# Side-chain replacements in a nanobody designed against an archaeal YgjP-like metallopeptidase domain-containing protein

Target: MLRKASFLLGFSADTDKMLSGACSISGESHYFLGNRYRLNIVHTDGNPKVEIKRKTHIDLHINPKASTEKREETLNNFYRRELKKQLPPLVEKWQKVTGVQVNEVKVKKMKTKWRTSNPKDKRIWLNLELAKNPLKLTEYVIAHEMTHLLEKTHTERFHDLMDSFMPQWEQYKNELNNSVLGHFEWKNA

Starting nanobody, numbered sequentially: QVQLQESGGGLVQAGGSLRLSCVASGRTEGLDVDVWFRQAPGKERKFVAAINSRKTIYAESVKGRFTISRDNAKNTVHLQMNSLKPEDTAVYYCHSPDVKRAEGYWGKGTQVTVSS

Folding the sequences together gives this model.
């Protein structure tokens, strides 16, 4: 609780970011796979890109005149790309473990949910914001959605299956619920 | 390498019983979960029952009629199927997930046919 509040509501800089929603400022904190990084703006006339430096900084290479929207888009493309890299081995693992197959696992930005799915089409959409969290939370979301192909509702049977496949699942669910985004989606799971 | 083999399928009249067995060879440490799935013709594979060291778990459609059990000394998992219905007709597969190795092992399946 306090750790999360301090994380999200760090003094004025974090508050301005939350209020603006789109502002990307050099020196601000950005999270990647559960680790905190400082954003460093690197001016370039070349193509925009994002790089990780020395496990301490995220370097955003961008034109000095780029809009806030372009900066945000560039960061979101980095998060989407990096999350997509992690997905194939996780999807393969959890298909083998749960015994179910999914047709697609895709990534998009969502306002209020960590994921959405279409069980009939066996398609899972993951929120790109998962790229900011430890990878085990993405792994949990994948396992959770695949287990729903075995049991549709959050019954005792669903929880017992999760216990069998991923014994720490409740801890991971609680970690997501304690985030700002998680308050809107996982309270009833 | 873990290998699973189902047996005990066959033709039975509605209301009858069958006992399926799944024998594992090459089972490694850390395999604590065994699952039965079934697949009817033209349909997707569906969960039937699972067993681990703590609990048994049943799909709603079979609860009260099917019983999963296992004999660890013989590396065998059983599915006792009572009060069989025509909708239970399917190929039954055993499945042993191995979370540590990111693997899932499957048998070749055994046919169960329930006639009315």
């Amino acid at each position: 609780m306090l750790r999360k509040a301090s994380f999200l509501l760090g003094f004025s800089a974090d508050t301005d970011k939350m209020l603006s929603g789109a502002c990307s400022i050099s020196g601000e904190s950005h999270y990647f796979l559960g680790n905190r990084y400082r954003l460093n703006i690197v001016h370039t006339d070349g193509n925009p890109k994002v790089e990780i430096k020395r496990k301490t900084h995220i370097d955003l290479h961008i034109n000095p005149k780029a809009s806030t929207e372009k900066r945000e888009e560039t960061l979101n493309n980095f998060y989407r790309r990096e999350l997509k890299k992690q997905l194939p081995p996780l999807v393969e693992k959890w298909q083998k473990v749960t015994g179910v197959q999914v047709n697609e696992v895709k990534v998009k930005k969502m306002k209020t949910k960590w994921r959405t799915s279409n069980p009939k089409d066996k398609r899972i959409w993951l929120n790109l914001e998962l790229a900011k969290n430890p990878l085990k939370l993405t792994e949990y979301v994948i396992a959770h959605e695949m287990t729903h192909l075995l049991e549709k509702t959050h019954t005792e049977r669903f929880h017992d299956l999760m216990d069998s496949f991923m014994p720490q699942w409740e801890q991971y669910k609680n970690e997501l619920n304690n985030s700002v985004l998680g308050h809107f989606e996982w309270k009833n799971a | 390498q873990v290998q699973l083999q189902e047996s005990g399928g066959g033709l039975v009249q509605a209301g009858g019983s069958l006992r399926l067995s799944c024998v594992a060879s090459g089972r490694t440490e850390g395999l604590d979960v065994d699952v039965w799935f079934r697949q009817a013709p033209g349909k997707e594979r569906k969960f039937v029952a699972a067993i681990n060291s703590r609990k048994t778990i049943y799909a709603e459609s079979v609860k009260g009629r099917f019983t999963i059990s296992r004999d660890n000394a013989k590396n065998t998992v059983h599915l006792q199927m009572n009060s069989l219905k025509p909708e239970d007709t399917a190929v039954y597969y055993c499945h042993s997930p191995d979370v540590k190795r990111a693997e899932g092992y499957w048998g070749k399946g055994t046919q169960v046919t329930v006639s009315s």

All structures and effects on binding described here come from modeling and have not been tested experimentally.

## CDR2 and CDR3

The first mutant, I57F+Y58L+V99E, was predicted to be severely damaging relative to the starting design. In CDR2, I57 had rested against target R157, D160 and L161, while Y58 only grazed R157. In CDR3, V99 had leaned on target V97. The mutant could not be placed reliably on the target. Crowding at 57 or a charge beside a nonpolar surface at 99 could be responsible, but the replacements were not separated.

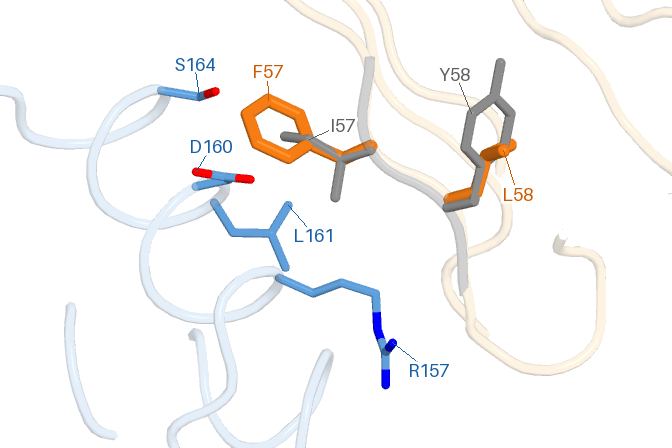
I57F and Y58L overlaid on the starting pose near target R157, D160 and L161, with old side chains gray, new ones orange and target residues blue. These views use one predicted model apiece and draw its polar contacts as dashes; the discussion ignores those that don't recur across predictions.

Predicted affinity was much lower for K55V+D98G+V99L, which had no dependable binding pose. K55 in CDR2 had formed a salt bridge with target D160, something valine cannot do. D98 and V99 both lay by target V97, the former only just in contact, and their replacement may also have contributed.

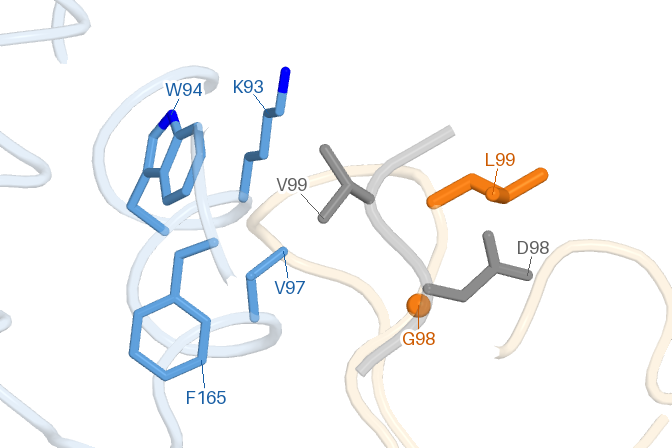
V99L and D98G overlaid on the starting pose near target K93, W94, V97 and F165.

K55N alone was predicted to impair binding greatly, and it too left the pose uncertain. Asparagine is polar but shorter than lysine and uncharged, so the result suggested that target D160 needed a positive partner with sufficient reach.

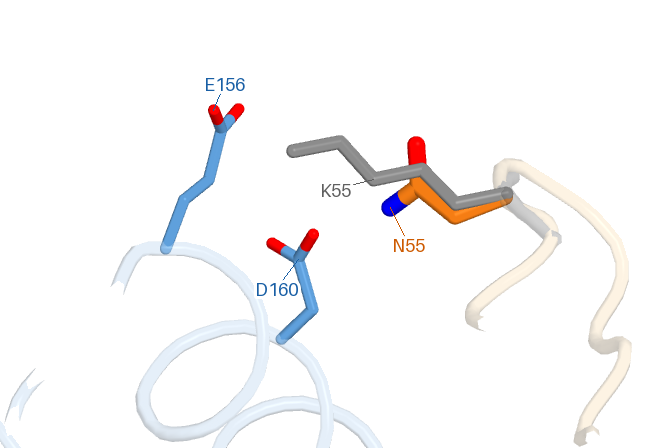
K55N overlaid on the starting pose beside target E156 and D160.

E103D, in CDR3, was also predicted to be highly damaging. The glutamate had made a salt bridge with target K96, and no reliable complex emerged with aspartate. The charge was unchanged, so the shorter side chain may have failed to reach the lysine from this version of the loop.

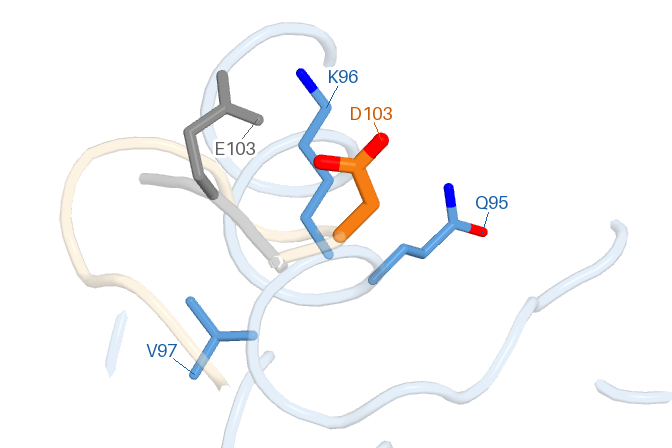
E103D overlaid on the starting pose near target Q95, K96 and V97.

With H95R, predicted affinity was far lower. At the base of CDR3, H95 had hydrogen-bonded to the backbone of target K96 and V97 and lain against target G99. The mutant had no trustworthy pose, plausibly because a long, charged arginine could not reproduce that close fit to the main chain.

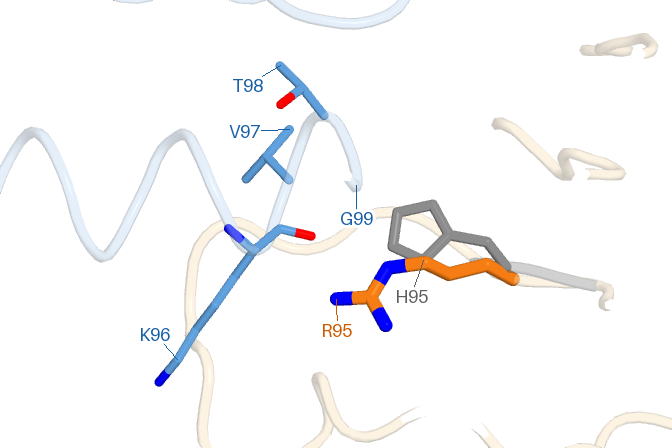
H95R overlaid on the starting pose beside target K96, V97, T98 and G99.

N52D+I57Q+Y58F was predicted to impair binding severely, again with no settled pose. N52 had hydrogen-bonded to target S164, and aspartate brought a negative charge toward an already acidic helix. Glutamine made the I57 contact with target L161 a polar one, while phenylalanine removed a hydroxyl from the margin of the interface. Their separate effects remained unknown.

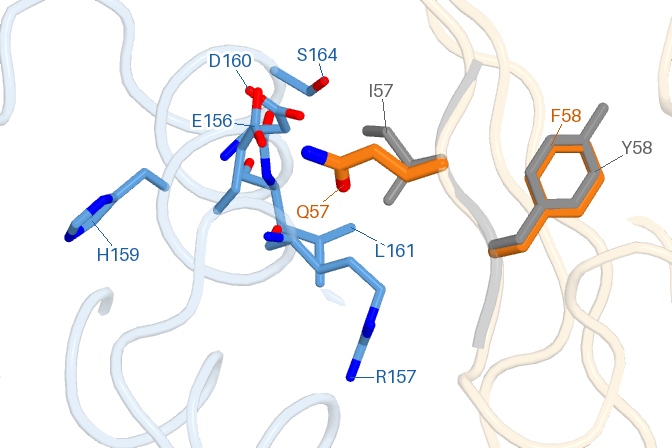
I57Q and Y58F overlaid on the starting pose near target R157, D160, L161 and S164.

A102G was predicted to be advantageous and replaced the starting design as the current lead. The alanine, in CDR3, had pressed against target K93, whereas glycine made only glancing contact with target K93, K96 and V97. Added contact at this position therefore did not explain the gain. Glycine permits backbone angles that other residues resist, and it may have let the loop settle more comfortably.

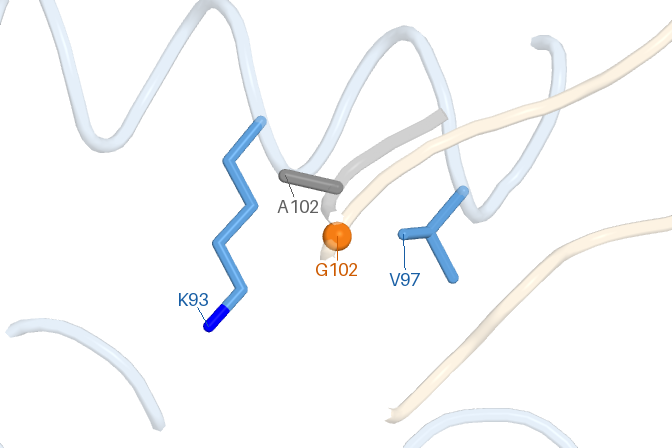
A102G beside target K93 and V97.

## Positions 52, 57 and 58 and the middle of CDR3

Predicted affinity was lower with N52S than for the current lead, which now carried G102. The asparagine's hydrogen bond to target S164 gave way to a marginal contact. Serine can also form hydrogen bonds, but it was probably too short to do so here.

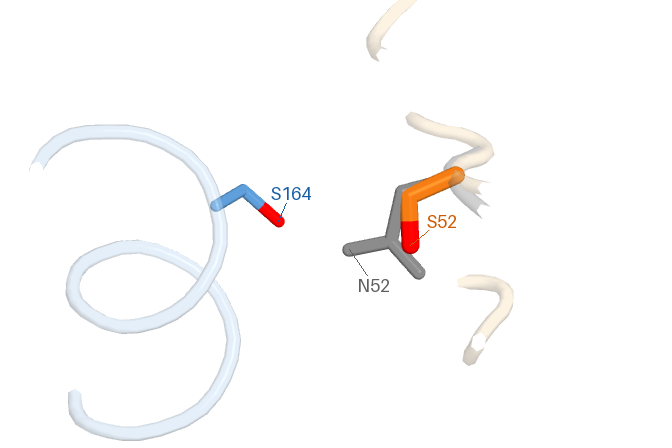
N52S beside target S164.

I57V+Y58R+G102S was predicted to impair binding. Valine kept the contacts of I57 with target R157, D160 and L161. R58, however, only brushed R157, with which Y58 had made a backbone hydrogen bond in the current lead. S102 restored the contact with target K93 that alanine had made, and the nanobody's V99 shifted from target F165 to W94 and V97. The result was consistent with a preference for glycine at 102, although the CDR2 replacements could equally have caused it.

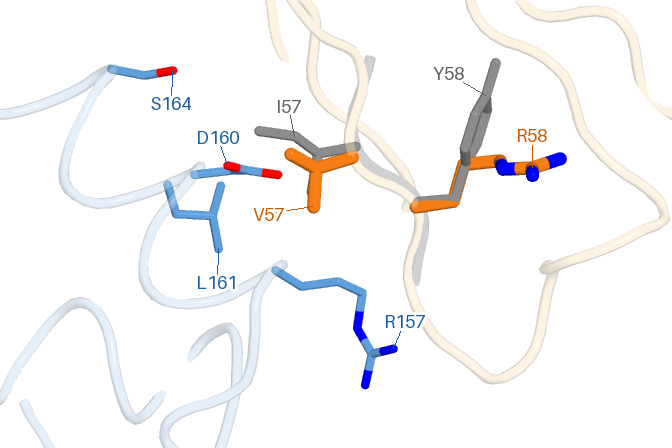
I57V and Y58R near target R157, D160, L161 and S164.

D98M was predicted to be damaging. The aspartate had only skimmed target V97, and methionine found no lasting partner. So small a change in contacts hardly explained the loss, which may instead have reflected the shape of CDR3.

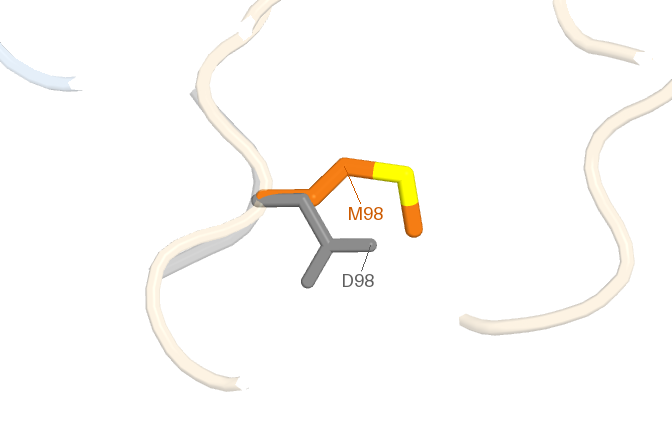
D98M, with no target residue close enough to be drawn.

N52I also had lower predicted affinity. Isoleucine lay against target D160 and L161 in place of the hydrogen bond to target S164, and the interface rearranged. The nanobody gained hydrogen bonds from D32 to target S164 and from the T56 backbone to target R157, and its framework F37 met target V100. Meanwhile its V33, F47 and I57 lost contact with target S164, L161 and D160, respectively. Together with N52S, this suggested that asparagine helped hold CDR2 in register on the helix.

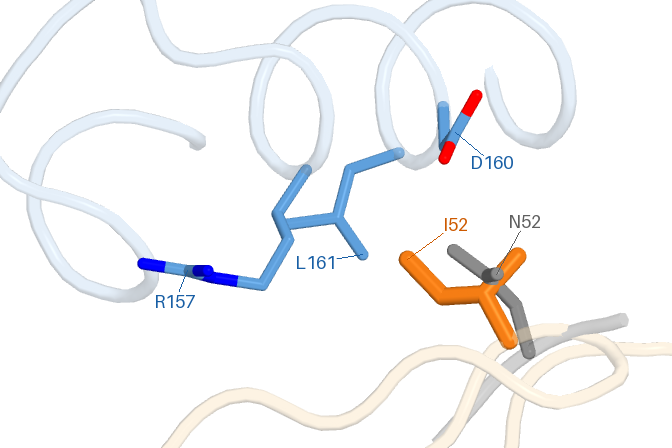
N52I near target R157, D160 and L161, with the earlier nanobody overlaid on the new pose.

## The flanks of CDR3 and position 54

P97L was predicted to impair binding greatly. The nanobody's proline had sat against target V97, and the leucine mutant could not be positioned with confidence. Leucine is suitably hydrophobic, so its greater length was a plausible problem, as was the loss of proline's backbone constraint.

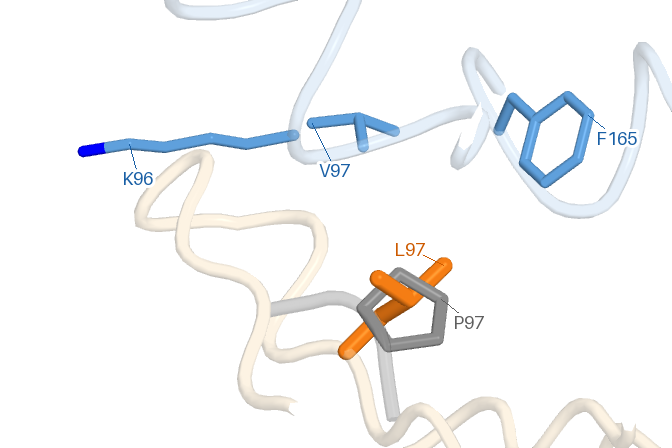
P97L near target K96, V97 and F165.

Predicted affinity was much lower for G104D, which yielded no reliable pose. The glycine had made slight contact with target K96, and an acid beside that lysine might have seemed a good match. There may have been no room for it, or the loop may have depended on glycine's flexibility.

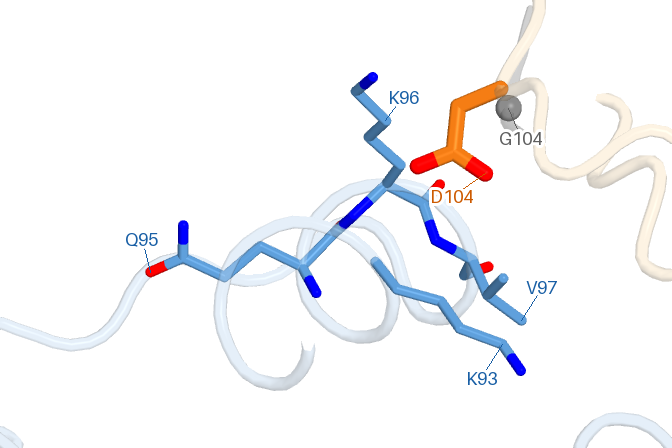
G104D overlaid on the earlier pose near target K93, Q95, K96 and V97.

R54I, in CDR2, was predicted to be very damaging and left the binding mode unresolved. R54 had no persistent contact with the target, so the contacts offered no explanation. An effect on the CDR2 turn, or a loss of general attraction to the acidic helix, was possible.

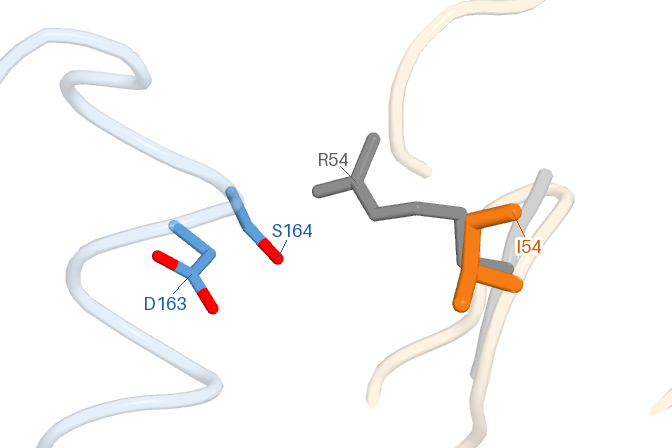
R54I overlaid on the earlier pose near target D163 and S164.

R54K+I57Q+P97Y had far lower predicted affinity, with no convincing pose. Lysine preserved the charge at 54, but glutamine again put a polar group where I57 had met target L161. Tyrosine added considerable bulk where P97 had met target V97. The latter two replacements seemed the likelier causes, though neither was made alone.

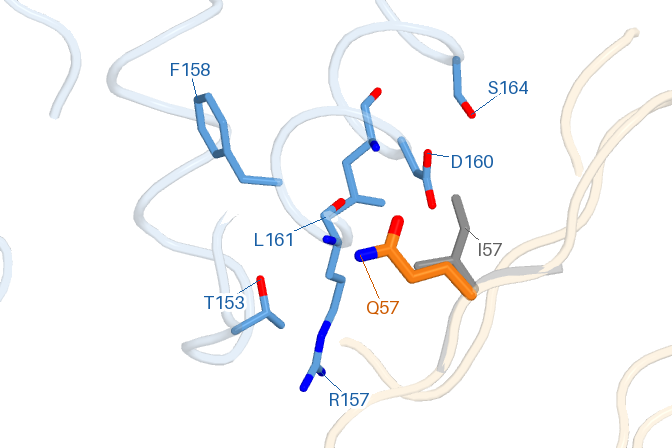
I57Q overlaid on the earlier pose near target R157, D160 and L161.

P97A+V99T+E103D was predicted to improve binding, and these replacements joined G102 in the current lead. A97 kept the contact with target V97, suggesting that the earlier trouble at 97 came from bulk more than from losing proline. T99 touched both target V97 and F165, where the valine had engaged only F165. D103 gave up the salt bridge with target K96 and merely grazed K96 and V97.

E103D alone had been predicted to be highly damaging in the starting design, so its effect evidently depended on the rest of the loop. The altered CDR3 may have relied less on that salt bridge, but no single replacement could be credited with the gain.

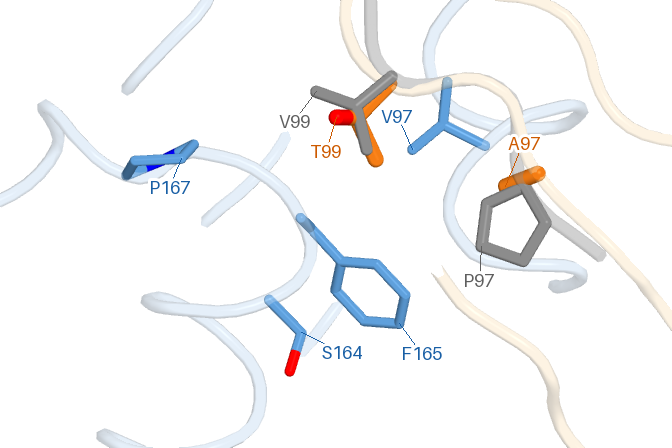
V99T and P97A near target V97, S164, F165 and P167.

## The surface around target D160 and V97

Against this new lead, I57W+D98F+T99Q was predicted to be strongly damaging. W57 retained target R157 and L161 but exchanged D160 for E151. F98 had no consistent partner, and Q99 left target V97 and F165 for S164 and P167.

Elsewhere, the nanobody's R54 gained a salt bridge with target D160, while its V33 and F37 reached target F165 and V100, respectively. Against this, A97 lost target V97, framework F47 lost target L161, and framework E60 lost its salt bridge with target R157. The larger side chains appeared to have pushed the nanobody into a poorer fit.

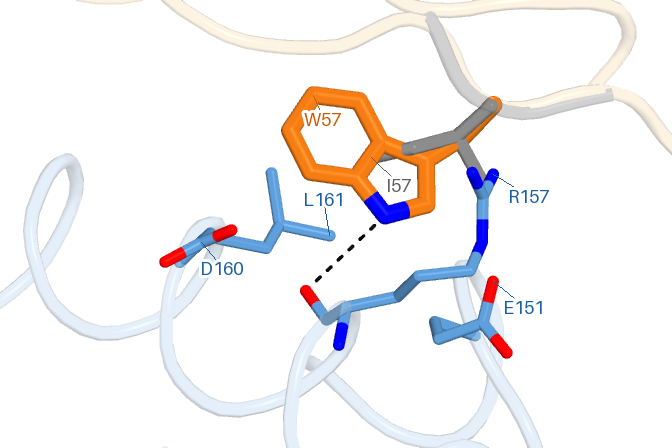
I57W near target E151, R157, D160 and L161, with the earlier nanobody overlaid on the new pose.

R54Y+K55Y+A97F was predicted to impair binding severely and gave no dependable complex. R54 had been just within reach of target D163, K55 had paired with target D160, and A97 had fitted against target V97. The mutant removed the lysine and enlarged position 97, both changes of a kind that had fared badly before, so either might have sufficed.

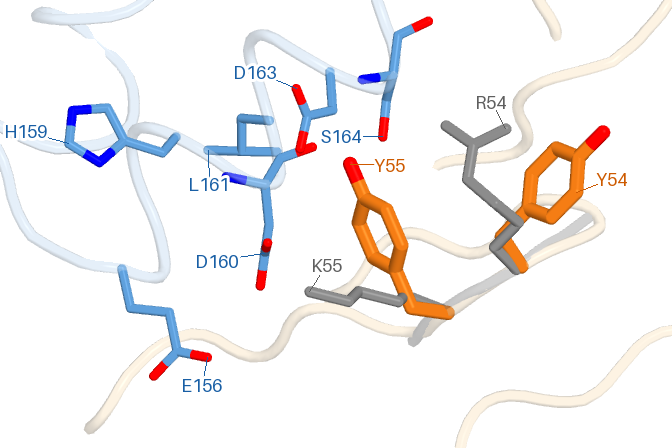
K55Y and R54Y overlaid on the earlier pose near target E156, D160, D163 and S164.

## The interface as a whole

The best design carried P97A+V99T+A102G+E103D, all in CDR3. Its predicted affinity was much higher than that of the starting nanobody, and its interface was modeled with confidence.

Final nanobody: QVQLQESGGGLVQAGGSLRLSCVASGRTEGLDVDVWFRQAPGKERKFVAAINSRKTIYAESVKGRFTISRDNAKNTVHLQMNSLKPEDTAVYYCHSADTKRGDGYWGKGTQVTVSS

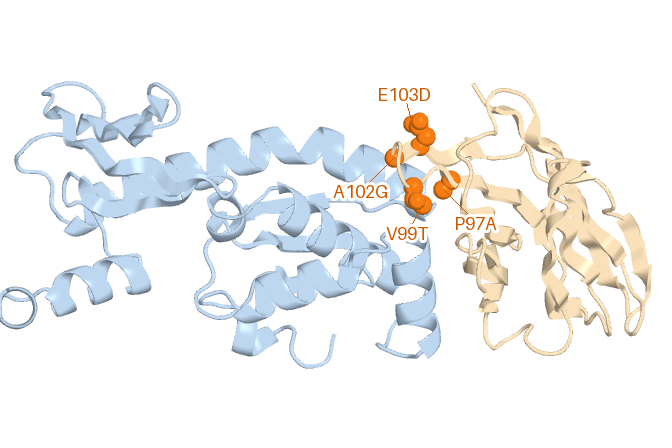
The final complex, with the target pale blue, the nanobody pale orange and the side chains that differ from the start as orange spheres.

Along the target helix bearing D160, the predictions favored the original CDR2, with lysine at 55 for the salt bridge and asparagine at 52 for the hydrogen bond to target S164. Isoleucine at 57 supplied a medium-sized hydrophobic contact with target R157, D160 and L161, although it was only ever replaced in combinations.

Around target V97, they favored a compact CDR3. This meant histidine at 95 against the target backbone, a small residue at 97, and glycine at 102 and 104. Threonine at 99 and aspartate at 103 were supported only as part of that combination.

The remaining contacts were never varied. Framework F37, F47 and W106 together covered target G99, L150 and L161, and V33 in CDR1 rested on target S164. Framework E44 and E60 formed salt bridges with target K122 and R157, respectively.

The predictions argued against removing the charge at 55, giving up the hydrogen bond at 52, or adding bulk at 95, 97 or 104. They also disfavored hydrophobic replacements for R54 and D98, even though those residues made little direct contact with the target.